Reshaping a nanobody against a Halochromatium nucleotidyltransferase domain

The target, from a nucleotidyltransferase domain-containing protein of Halochromatium sp.: MQVQRQPPPNIAGRVQIHGEQINTQAILAEFADGLRARLGDRFAGLWLYGSQARGDAGPESDIDLILSLRGMERPGQEIDRILDLLAELNIKYQVLISVLPLEEGALETSQGAFWHNVRREGRAV

The starting binder, a nanobody of 117 residues: QVQLQESGGGLVQAGGSLRLSCAASGSTSIIGLMGWYRQAPGKQRELVAVIDRERALYADSVKGRFTISRDNAKNTVYLQMDSLRPEDTAVYYCNAQGRPLFNEHYWGQGTQVTVSS

Predicted starting complex, target first:
Amino acid sequence: MQVQRQPPPNIAGRVQIHGEQINTQAILAEFADGLRARLGDRFAGLWLYGSQARGDAGPESDIDLILSLRGMERPGQEIDRILDLLAELNIKYQVLISVLPLEEGALETSQGAFWHNVRREGRAV
Amino acid sequence: QVQLQESGGGLVQAGGSLRLSCAASGSTSIIGLMGWYRQAPGKQRELVAVIDRERALYADSVKGRFTISRDNAKNTVYLQMDSLRPEDTAVYYCNAQGRPLFNEHYWGQGTQVTVSS
Repeated sequence: MQVQRQPPPNIAGRVQIHGEQINTQAILAEFADGLRARLGDRFAGLWLYGSQARGDAGPESDIDLILSLRGMERPGQEIDRILDLLAELNIKYQVLISVLPLEEGALETSQGAFWHNVRREGRAV
Repeated sequence: QVQLQESGGGLVQAGGSLRLSCAASGSTSIIGLMGWYRQAPGKQRELVAVIDRERALYADSVKGRFTISRDNAKNTVYLQMDSLRPEDTAVYYCNAQGRPLFNEHYWGQGTQVTVSS
């Protein structure tokens, strides 16, 4: 069966700003600061994974992050709490930040190939 | 799954206006952010406007000229483009960023906007 999916447009990447790795580090630092301000003691950390973590990101690559939370509620509620921060950074830095919220500890214990790859390739922010 | 369909592109004289529409269908309750990107030939993609539930943000290149709005009853996002300039010529893409279960981006097919001087 042919699934009619819309592939991403072949956009020649987000802005090629000099210091692409430095810009990513600065963006992540700003994001982490914003998360701490919103979440306080519930903020347990950020984990970068995907192509940015592997070092093979293209100009169109997302910034893929896991947000570790202490006492995580429903994922949609957690995203709603930080949606304004995501929108601000996406437009300010011309990036696509993607966030997967998890309970603290879940990254280390989750099973399957996706989680194995995330742990292997990723790094703490 | 979310599908996005853009409309409203076309040819317009400099100083003119166009209104783009992006209709969302499918599992629209998962959408957190919607926005408009543009890309001209040989140029990098630019996020020009984004809207969460009600707050709109704009790139500096379009502030004061473009207005993004959302009609929740129709699951449709609009981009009103006024005071158009030749440098606004691009393919405009609607984008939606989902939330809770899977961190996915959804894209429309794009609609051409051409601004002649």

The site centres on a helical stretch of the target, where nonpolar Leu83, Ala87 and Ile91 lie among acidic Asp80, Asp84 and Glu88. The binder's CDR1 and CDR2 loops face this helix, while CDR3 also reaches a strand running from Leu96 onward. Numbering is sequential along each chain and follows no antibody scheme. All structures and binding outcomes here are computer predictions, not measurements. Each mutant is compared with the reference, the best design so far.

Problem. The binder's Leu33 in CDR1 rests on target Leu83 and Ala87, and its Asp52 in CDR2 also meets Leu83. Do isoleucine in place of Leu33 and serine in place of Asp52 improve complementarity with the target?

Solution. No, predicted binding is about the same, and the reference stays. Ile33 keeps the old contacts, Ser52 adds a hydrogen bond to target Asp84, and binder Arg55 also reaches Asp84. These contacts do not explain the lack of gain.

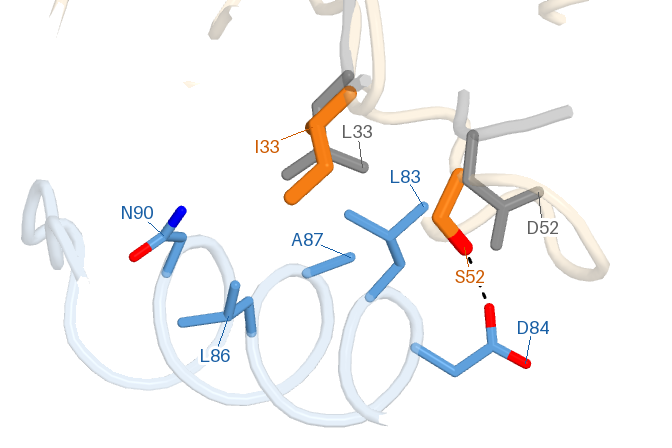
The swaps to Ile33 and Ser52, with old side chains gray, new ones orange, and target residues including Leu83, Asp84 and Ala87 blue. Only one of the repeated predictions is pictured each time, with dashes for its possible hydrogen bonds; the text goes by what most predictions agree on, which may be fewer bonds.

Problem. In CDR3, Phe102 and Glu104 have no lasting target contact, while His105 touches target Leu96 and hydrogen-bonds to Ser98. Is leucine in place of both Phe102 and Glu104, with phenylalanine in place of His105, harmful or helpful?

Solution. Neither, by prediction, so the swaps are dropped. Leu102 meets target Ile79, Leu83, Leu86 and Val99, pairing backbones with Val99. Phe105 touches target Gln4, Leu96 and Ser98 without the hydrogen bond. Gains and costs may cancel.

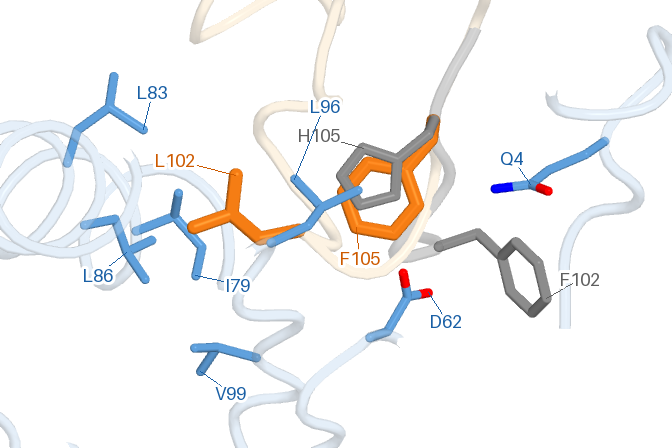
The swaps to Leu102 and Phe105 near target Leu86, Leu96 and Val99, with the old binder laid onto the new pose.

Problem. Binder Leu57 in CDR2 covers target Ala87, Glu88 and Ile91, while binder Gly32 and Tyr58 graze Leu83 and Ile91, respectively. Are histidine in place of Gly32, phenylalanine in place of Leu57 and threonine in place of Tyr58 tolerated without loss of affinity?

Solution. No, predicted affinity falls steeply, and the binder cannot be placed reliably. Rings at 32 or 57 may crowd the helix, but no swap can be singled out.

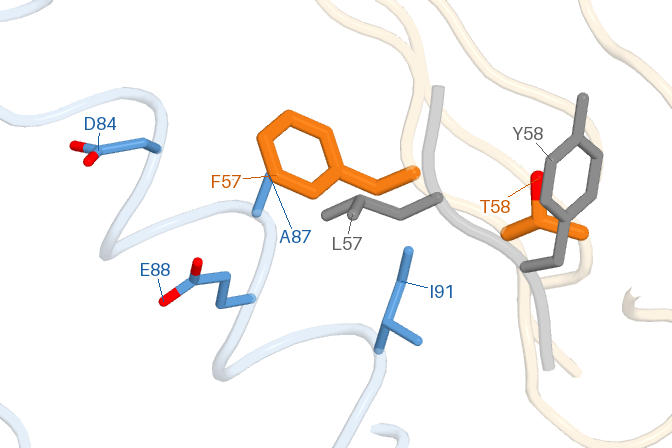
The swaps to Phe57 and Thr58, with target Ala87, Glu88 and Ile91.

Problem. Binder Leu57 lies on the helix. In CDR3, Gln97 hydrogen-bonds to the backbone of target Ile97, and Arg99 touches target Ile79 and forms a salt bridge with Asp80. Do isoleucine in place of Leu57, arginine in place of Gln97 and lysine in place of Arg99 improve the fit?

Solution. No, computed binding is far worse, with no dependable pose. The long, charged Arg97 is the least conservative swap and a plausible cause, though there are no contacts to confirm it.

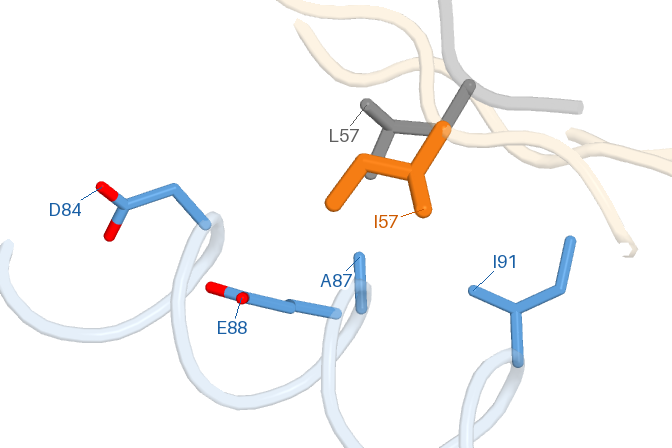
The swap to Ile57, with target Ala87, Glu88 and Ile91.

Problem. Binder Gly32 in CDR1 only brushes target Leu83, and Pro100 in CDR3 skims target Pro75 and Gly76. Are phenylalanine in place of Gly32 and tyrosine in place of Pro100 harmful or helpful?

Solution. Harmful, the prediction suggests. Phe32 reaches target Ile79, Leu83 and Leu86, and Tyr100 meets target Gly76, but the binder shifts and its Val50 leaves target Ala87. The added bulk probably gains contacts at the expense of the existing fit.

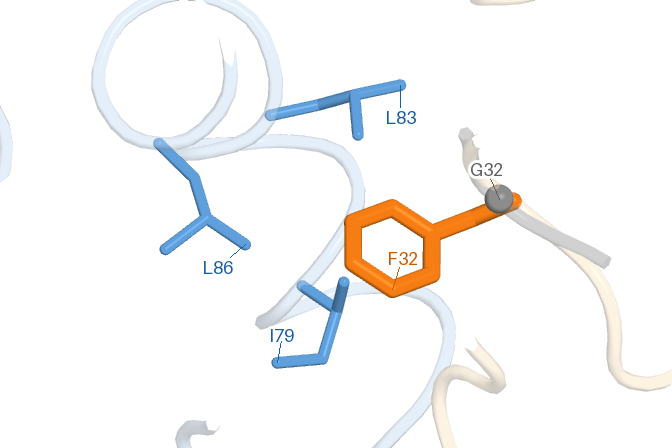
The swap to Phe32, with target Ile79, Leu83 and Leu86.

Problem. Binder Asp52 leans on target Leu83. Is serine in place of Asp52, by itself, tolerated without loss of affinity?

Solution. Yes, and predicted affinity even improves, making this mutant the reference. Ser52 hydrogen-bonds to target Asp84, which binder Arg55 now touches too. A hydroxyl likely suits this acidic neighbourhood better than another negative charge. The same bond brought no net gain alongside Ile33, so the benefit seems to depend on context.

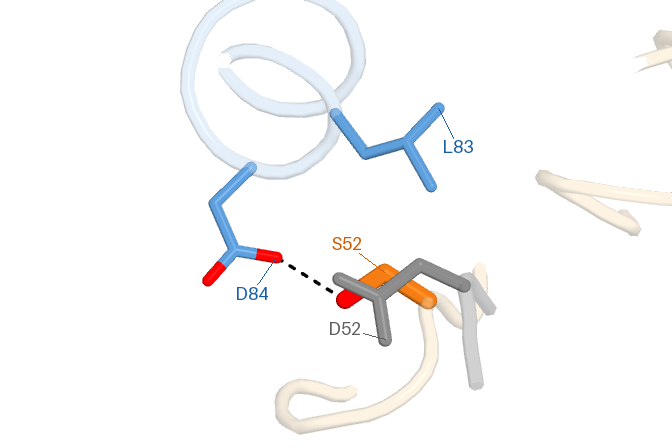
The swap to Ser52, with target Leu83 and Asp84.

Problem. In this reference, target Asp80 is grazed by binder Arg53 and salt-bridged by binder Arg99, while binder Phe102 lies against target Ile79, Leu83 and Leu86. Do aspartate in place of Arg53, glycine in place of Arg99 and tyrosine in place of Phe102 improve complementarity?

Solution. No, modelled binding worsens greatly. Asp53 and Gly99 hold no contact, Tyr102 moves to target Pro75 and Gly76, and the pose shifts, breaking the bond from binder Ser52 to Asp84. Removing two positive charges and adding a negative one probably suits the acidic helix poorly.

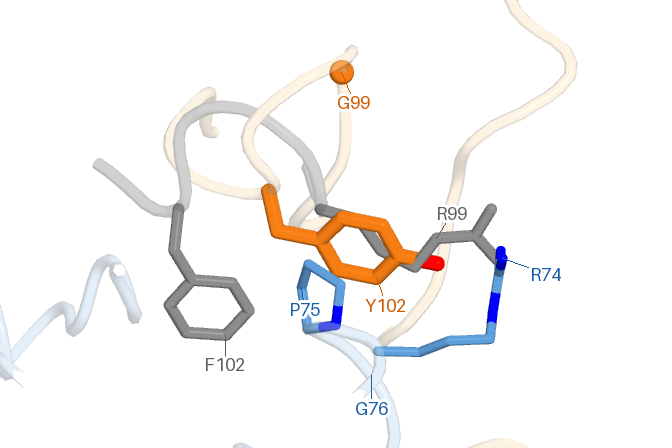
The swaps to Tyr102 and Gly99, with target Arg74, Pro75 and Gly76 and the old binder overlaid on the new pose.

Problem. Binder Gly32 scarcely meets target Leu83, and binder Asn103 lightly touches target Tyr49, Ser98 and Val99. Are tryptophan in place of Gly32 and proline in place of Asn103 harmful or helpful?

Solution. Very harmful, by prediction. Trp32 reaches target Pro75, Ile79 and Pro101, while Pro103 finds no partner. The binder shifts, its Leu33 leaving Ala87 and its Ser52 losing the Asp84 bond. The large ring may displace it, and proline may distort CDR3.

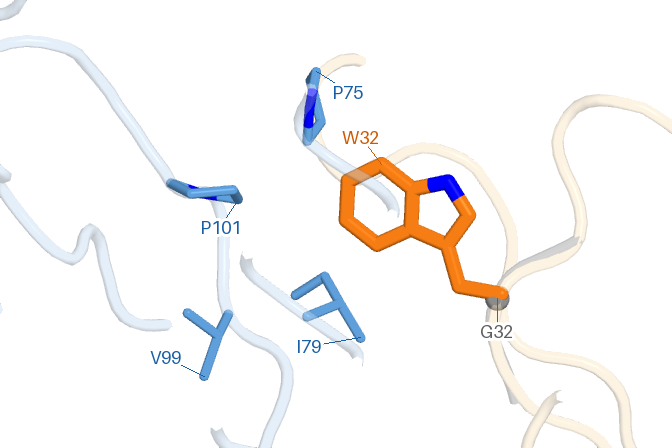
The swap to Trp32 near target Pro75, Ile79 and Pro101, with the old binder superimposed.

Problem. Binder Leu33 sits against target Leu83 and Ala87. Is tryptophan in place of Leu33 tolerated without loss of affinity?

Solution. No, much of the predicted affinity is lost, and no trustworthy pose emerges. This lone swap suggests that the space against the helix is too tight for a double ring.

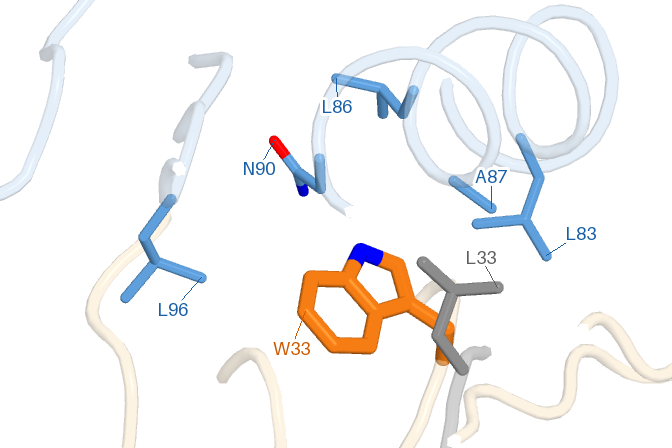
The swap to Trp33, with target Leu83, Leu86 and Ala87.

Problem. Binder His105 contacts target Leu96 and hydrogen-bonds to Ser98, while binder Tyr106 has no stable partner. Do phenylalanine in place of His105 and isoleucine in place of Tyr106 improve the fit?

Solution. Yes, predicted binding improves, and both swaps join Ser52 in the reference. Phe105 lies against target Asp62, Leu96 and Ser98. Binder Asn103 gains a backbone hydrogen bond to Ser98, and binder Phe102 reaches target Pro75. A nonpolar ring plausibly suits Leu96, although Ile106, still without contacts, could contribute indirectly.

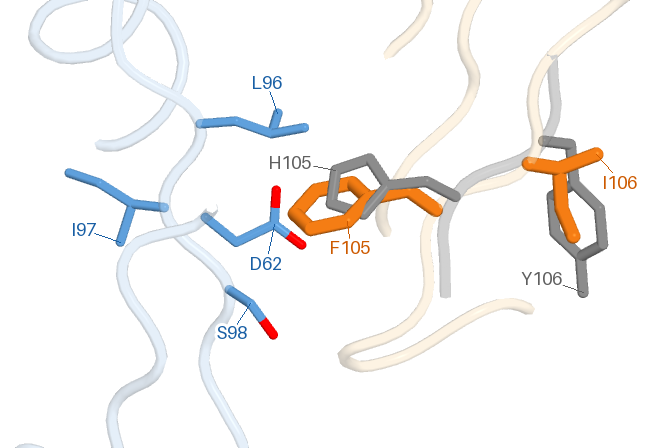
The swaps to Phe105 and Ile106, with target Asp62, Leu96 and Ser98.

Problem. Binder Asn103 now has its backbone hydrogen bond to target Ser98 and touches Leu100. Is tyrosine in place of Asn103 harmful or helpful?

Solution. Neither, as modelled, so asparagine stays. Tyr103 keeps both interactions, though binder Arg99 loses its packing against target Asp80. A bond involving backbone may care little which side chain is present.

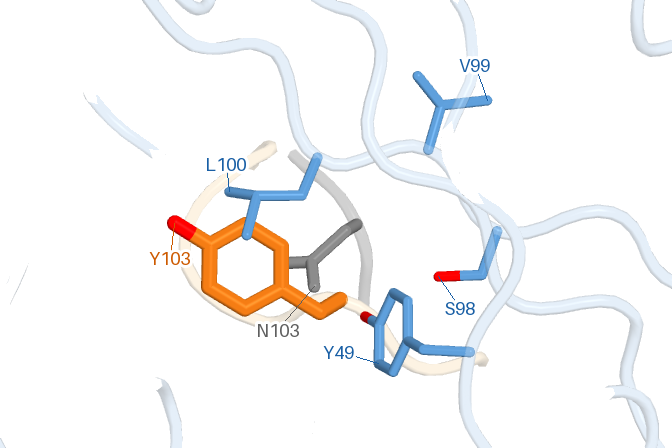
The swap to Tyr103, with target Ser98, Val99 and Leu100.

Problem. Binder Leu33 touches target Leu83 and Ala87, whereas binder Glu104 and Ile106 make no persistent contact. Are isoleucine in place of Leu33, leucine in place of Glu104 and tyrosine in place of Ile106 tolerated?

Solution. No, computed affinity drops. Ile33 adds target Leu86, Leu104 grazes target Gln4 and Arg5, and Tyr106 meets target Gln6. However, binder Phe102 leaves Pro75 and binder Asn103 loses its Ser98 bond. CDR3 may be less well seated, but the swap responsible is unclear.

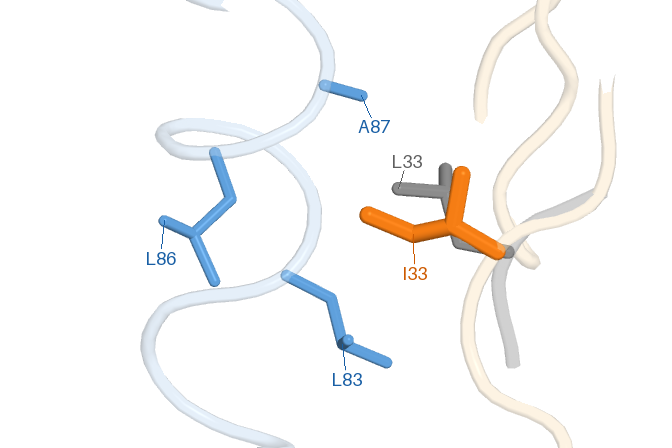
The swap to Ile33 near target Leu83, Leu86 and Ala87, with the old binder overlaid.

Problem. Binder Gly32 skims target Leu83, and binder Leu33 contacts both Leu83 and Ala87. Do phenylalanine in place of Gly32 and tyrosine in place of Leu33 improve complementarity?

Solution. No, predicted binding worsens sharply. In a shifted pose, Phe32 meets target Pro75 and Ile79, and Tyr33 meets target Ile79 and Leu86. Binder Arg55 loses its salt bridge to target Glu88, and binder Gln97 trades its bond to target Ile97 for one to Ser98. Again, rings in CDR1 seem to unseat the binder.

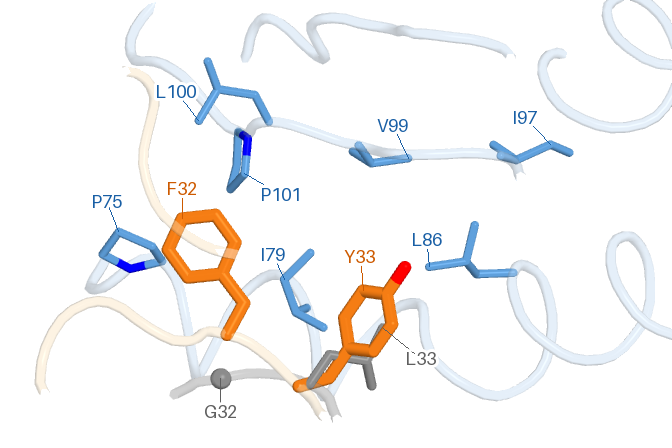
The swaps to Phe32 and Tyr33 near target Pro75, Ile79 and Leu86, with the old binder superimposed.

Problem. Binder Arg99 forms a salt bridge with target Asp80, and binder Phe102 rests on target Pro75 and Gly76. Are serine in place of Arg99 and valine in place of Phe102 harmful or helpful?

Solution. Neither, the prediction suggests, and the reference stands. Both new residues lack steady contacts, while binder Asn103 exchanges its backbone bond for other hydrogen bonds to target Tyr49 and Ser98. Either the lost contacts are worth little or the rearrangement compensates.

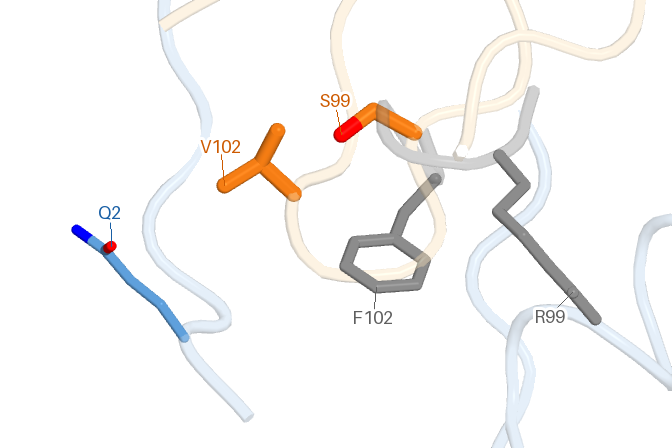
The swaps to Ser99 and Val102, with target Gln2 and the old binder overlaid.

Problem. Between them, binder Leu33 and Leu57 cover target Leu83, Ala87, Glu88 and Ile91. Are glycine in place of Leu33 and asparagine in place of Leu57 tolerated without loss of affinity?

Solution. No, the predicted loss is large. The binder adopts a different pose, with Gly33 just brushing target Ala87 and Ile91, and Asn57 hydrogen-bonding to target Glu88. That bond apparently cannot replace the burial of nonpolar surface.

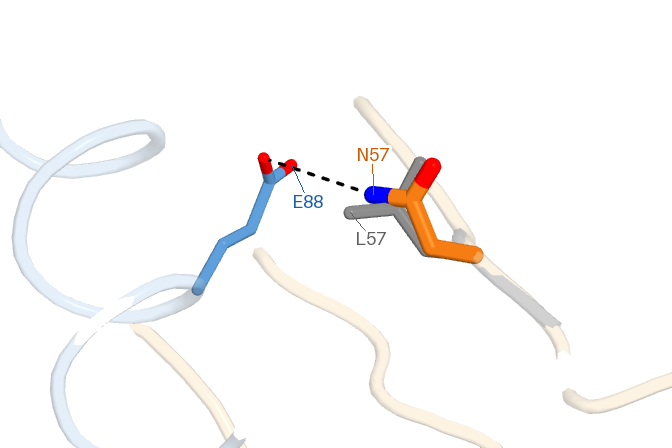
The swap to Asn57 near target Glu88, with the old binder superimposed.

Problem. Binder Leu33 touches target Leu83 and Ala87, binder Phe102 touches target Pro75 and Gly76, and binder Ile106 has no regular partner. Do isoleucine in place of Leu33, leucine in place of Phe102 and tyrosine in place of Ile106 improve the fit?

Solution. Yes, modelled binding improves, and this mutant becomes the reference. Leu102 settles among target Ile79, Ile82, Leu86 and Val99, with a backbone-to-backbone hydrogen bond to Val99. Ile33 adds target Leu86, and Tyr106 makes no lasting contact. The pose shifts, and binder Gln97 gains a hydrogen bond to target Asn90. The earlier mutant with Ile33 and Tyr106 lost ground while carrying Phe102 and Leu104, so filling this nonpolar patch, keeping Glu104, or both may make the difference. Leu102's earlier, neutral appearance also came with Leu104.

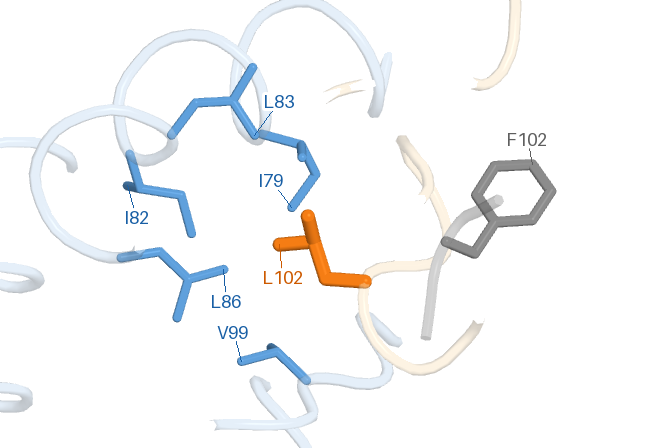
The swap to Leu102 near target Ile79, Ile82, Leu86 and Val99, with the old binder overlaid.

Problem. Binder Leu57 still spans target Ala87, Glu88 and Ile91. Is alanine in place of Leu57 harmful or helpful?

Solution. Severely harmful, as computed. Ala57 hardly reaches Ile91, and binder Pro100 and Asn103 lose their contacts with target Ile79 and Leu100. A methyl group is probably too short to cover this part of the helix.

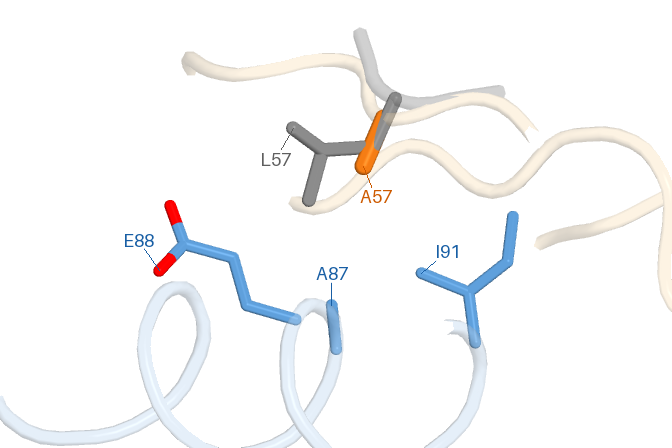
The swap to Ala57, with target Ala87, Glu88 and Ile91.

Problem. Binder Ser52 touches target Leu83 and Asp84 and hydrogen-bonds to the latter. Is alanine in place of Ser52 tolerated without loss of affinity?

Solution. No, predicted affinity declines, so serine stays. Ala52 keeps Leu83 but loses Asp84. Since alanine differs only in lacking the hydroxyl, serine's value likely includes the hydrogen bond, beyond simply being uncharged.

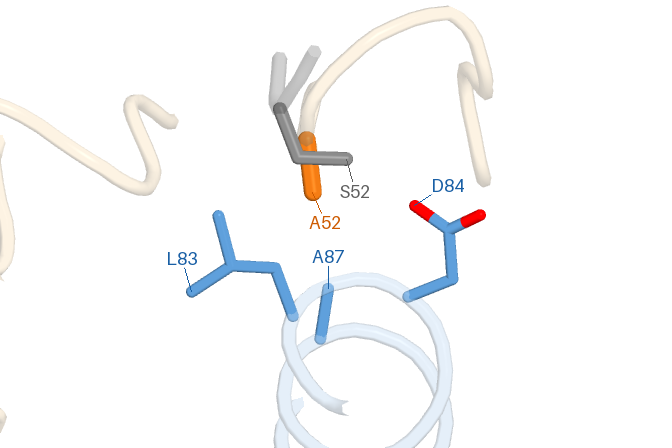
The swap to Ala52, with target Leu83, Asp84 and Ala87.

The best design carries Ile33, Ser52, Leu102 and Phe105, with the original Tyr106 restored. It is predicted to bind far better than the start, through a confidently modelled interface.

Its sequence: QVQLQESGGGLVQAGGSLRLSCAASGSTSIIGIMGWYRQAPGKQRELVAVISRERALYADSVKGRFTISRDNAKNTVYLQMDSLRPEDTAVYYCNAQGRPLLNEFYWGQGTQVTVSS

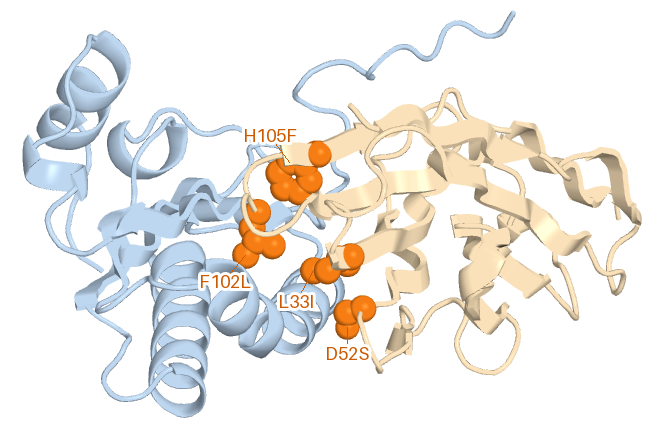
The final complex, with the target pale blue, the binder pale orange, and side chains that differ from the start as orange spheres.

Against the target's helix, the predictions favor medium-sized aliphatic side chains: leucine at binder position 57 and isoleucine or leucine at 33. Together with the binder's unvaried Leu47 and Val50, they cover target Leu83, Ala87 and Ile91. For the acidic residues alongside, they favor serine at 52, bonded to target Asp84. Binder Arg53, Arg55 and Arg99 supply opposite charge, although Arg99 appears dispensable in at least one setting.

Along the target's strand, the favored combination has binder Gln97 bonded to the backbone of Ile97, Leu102 of CDR3 between the helix and target Val99, and Phe105 on target Leu96. Binder position 103 accepts asparagine or tyrosine.

The predictions argue most directly against tryptophan at 33 and alanine at 52 or 57. Combined swaps also warn against rings at 32 and against making the binder more negative opposite the helix. Added contacts alone are a poor guide, since several mutants gain them while losing predicted affinity.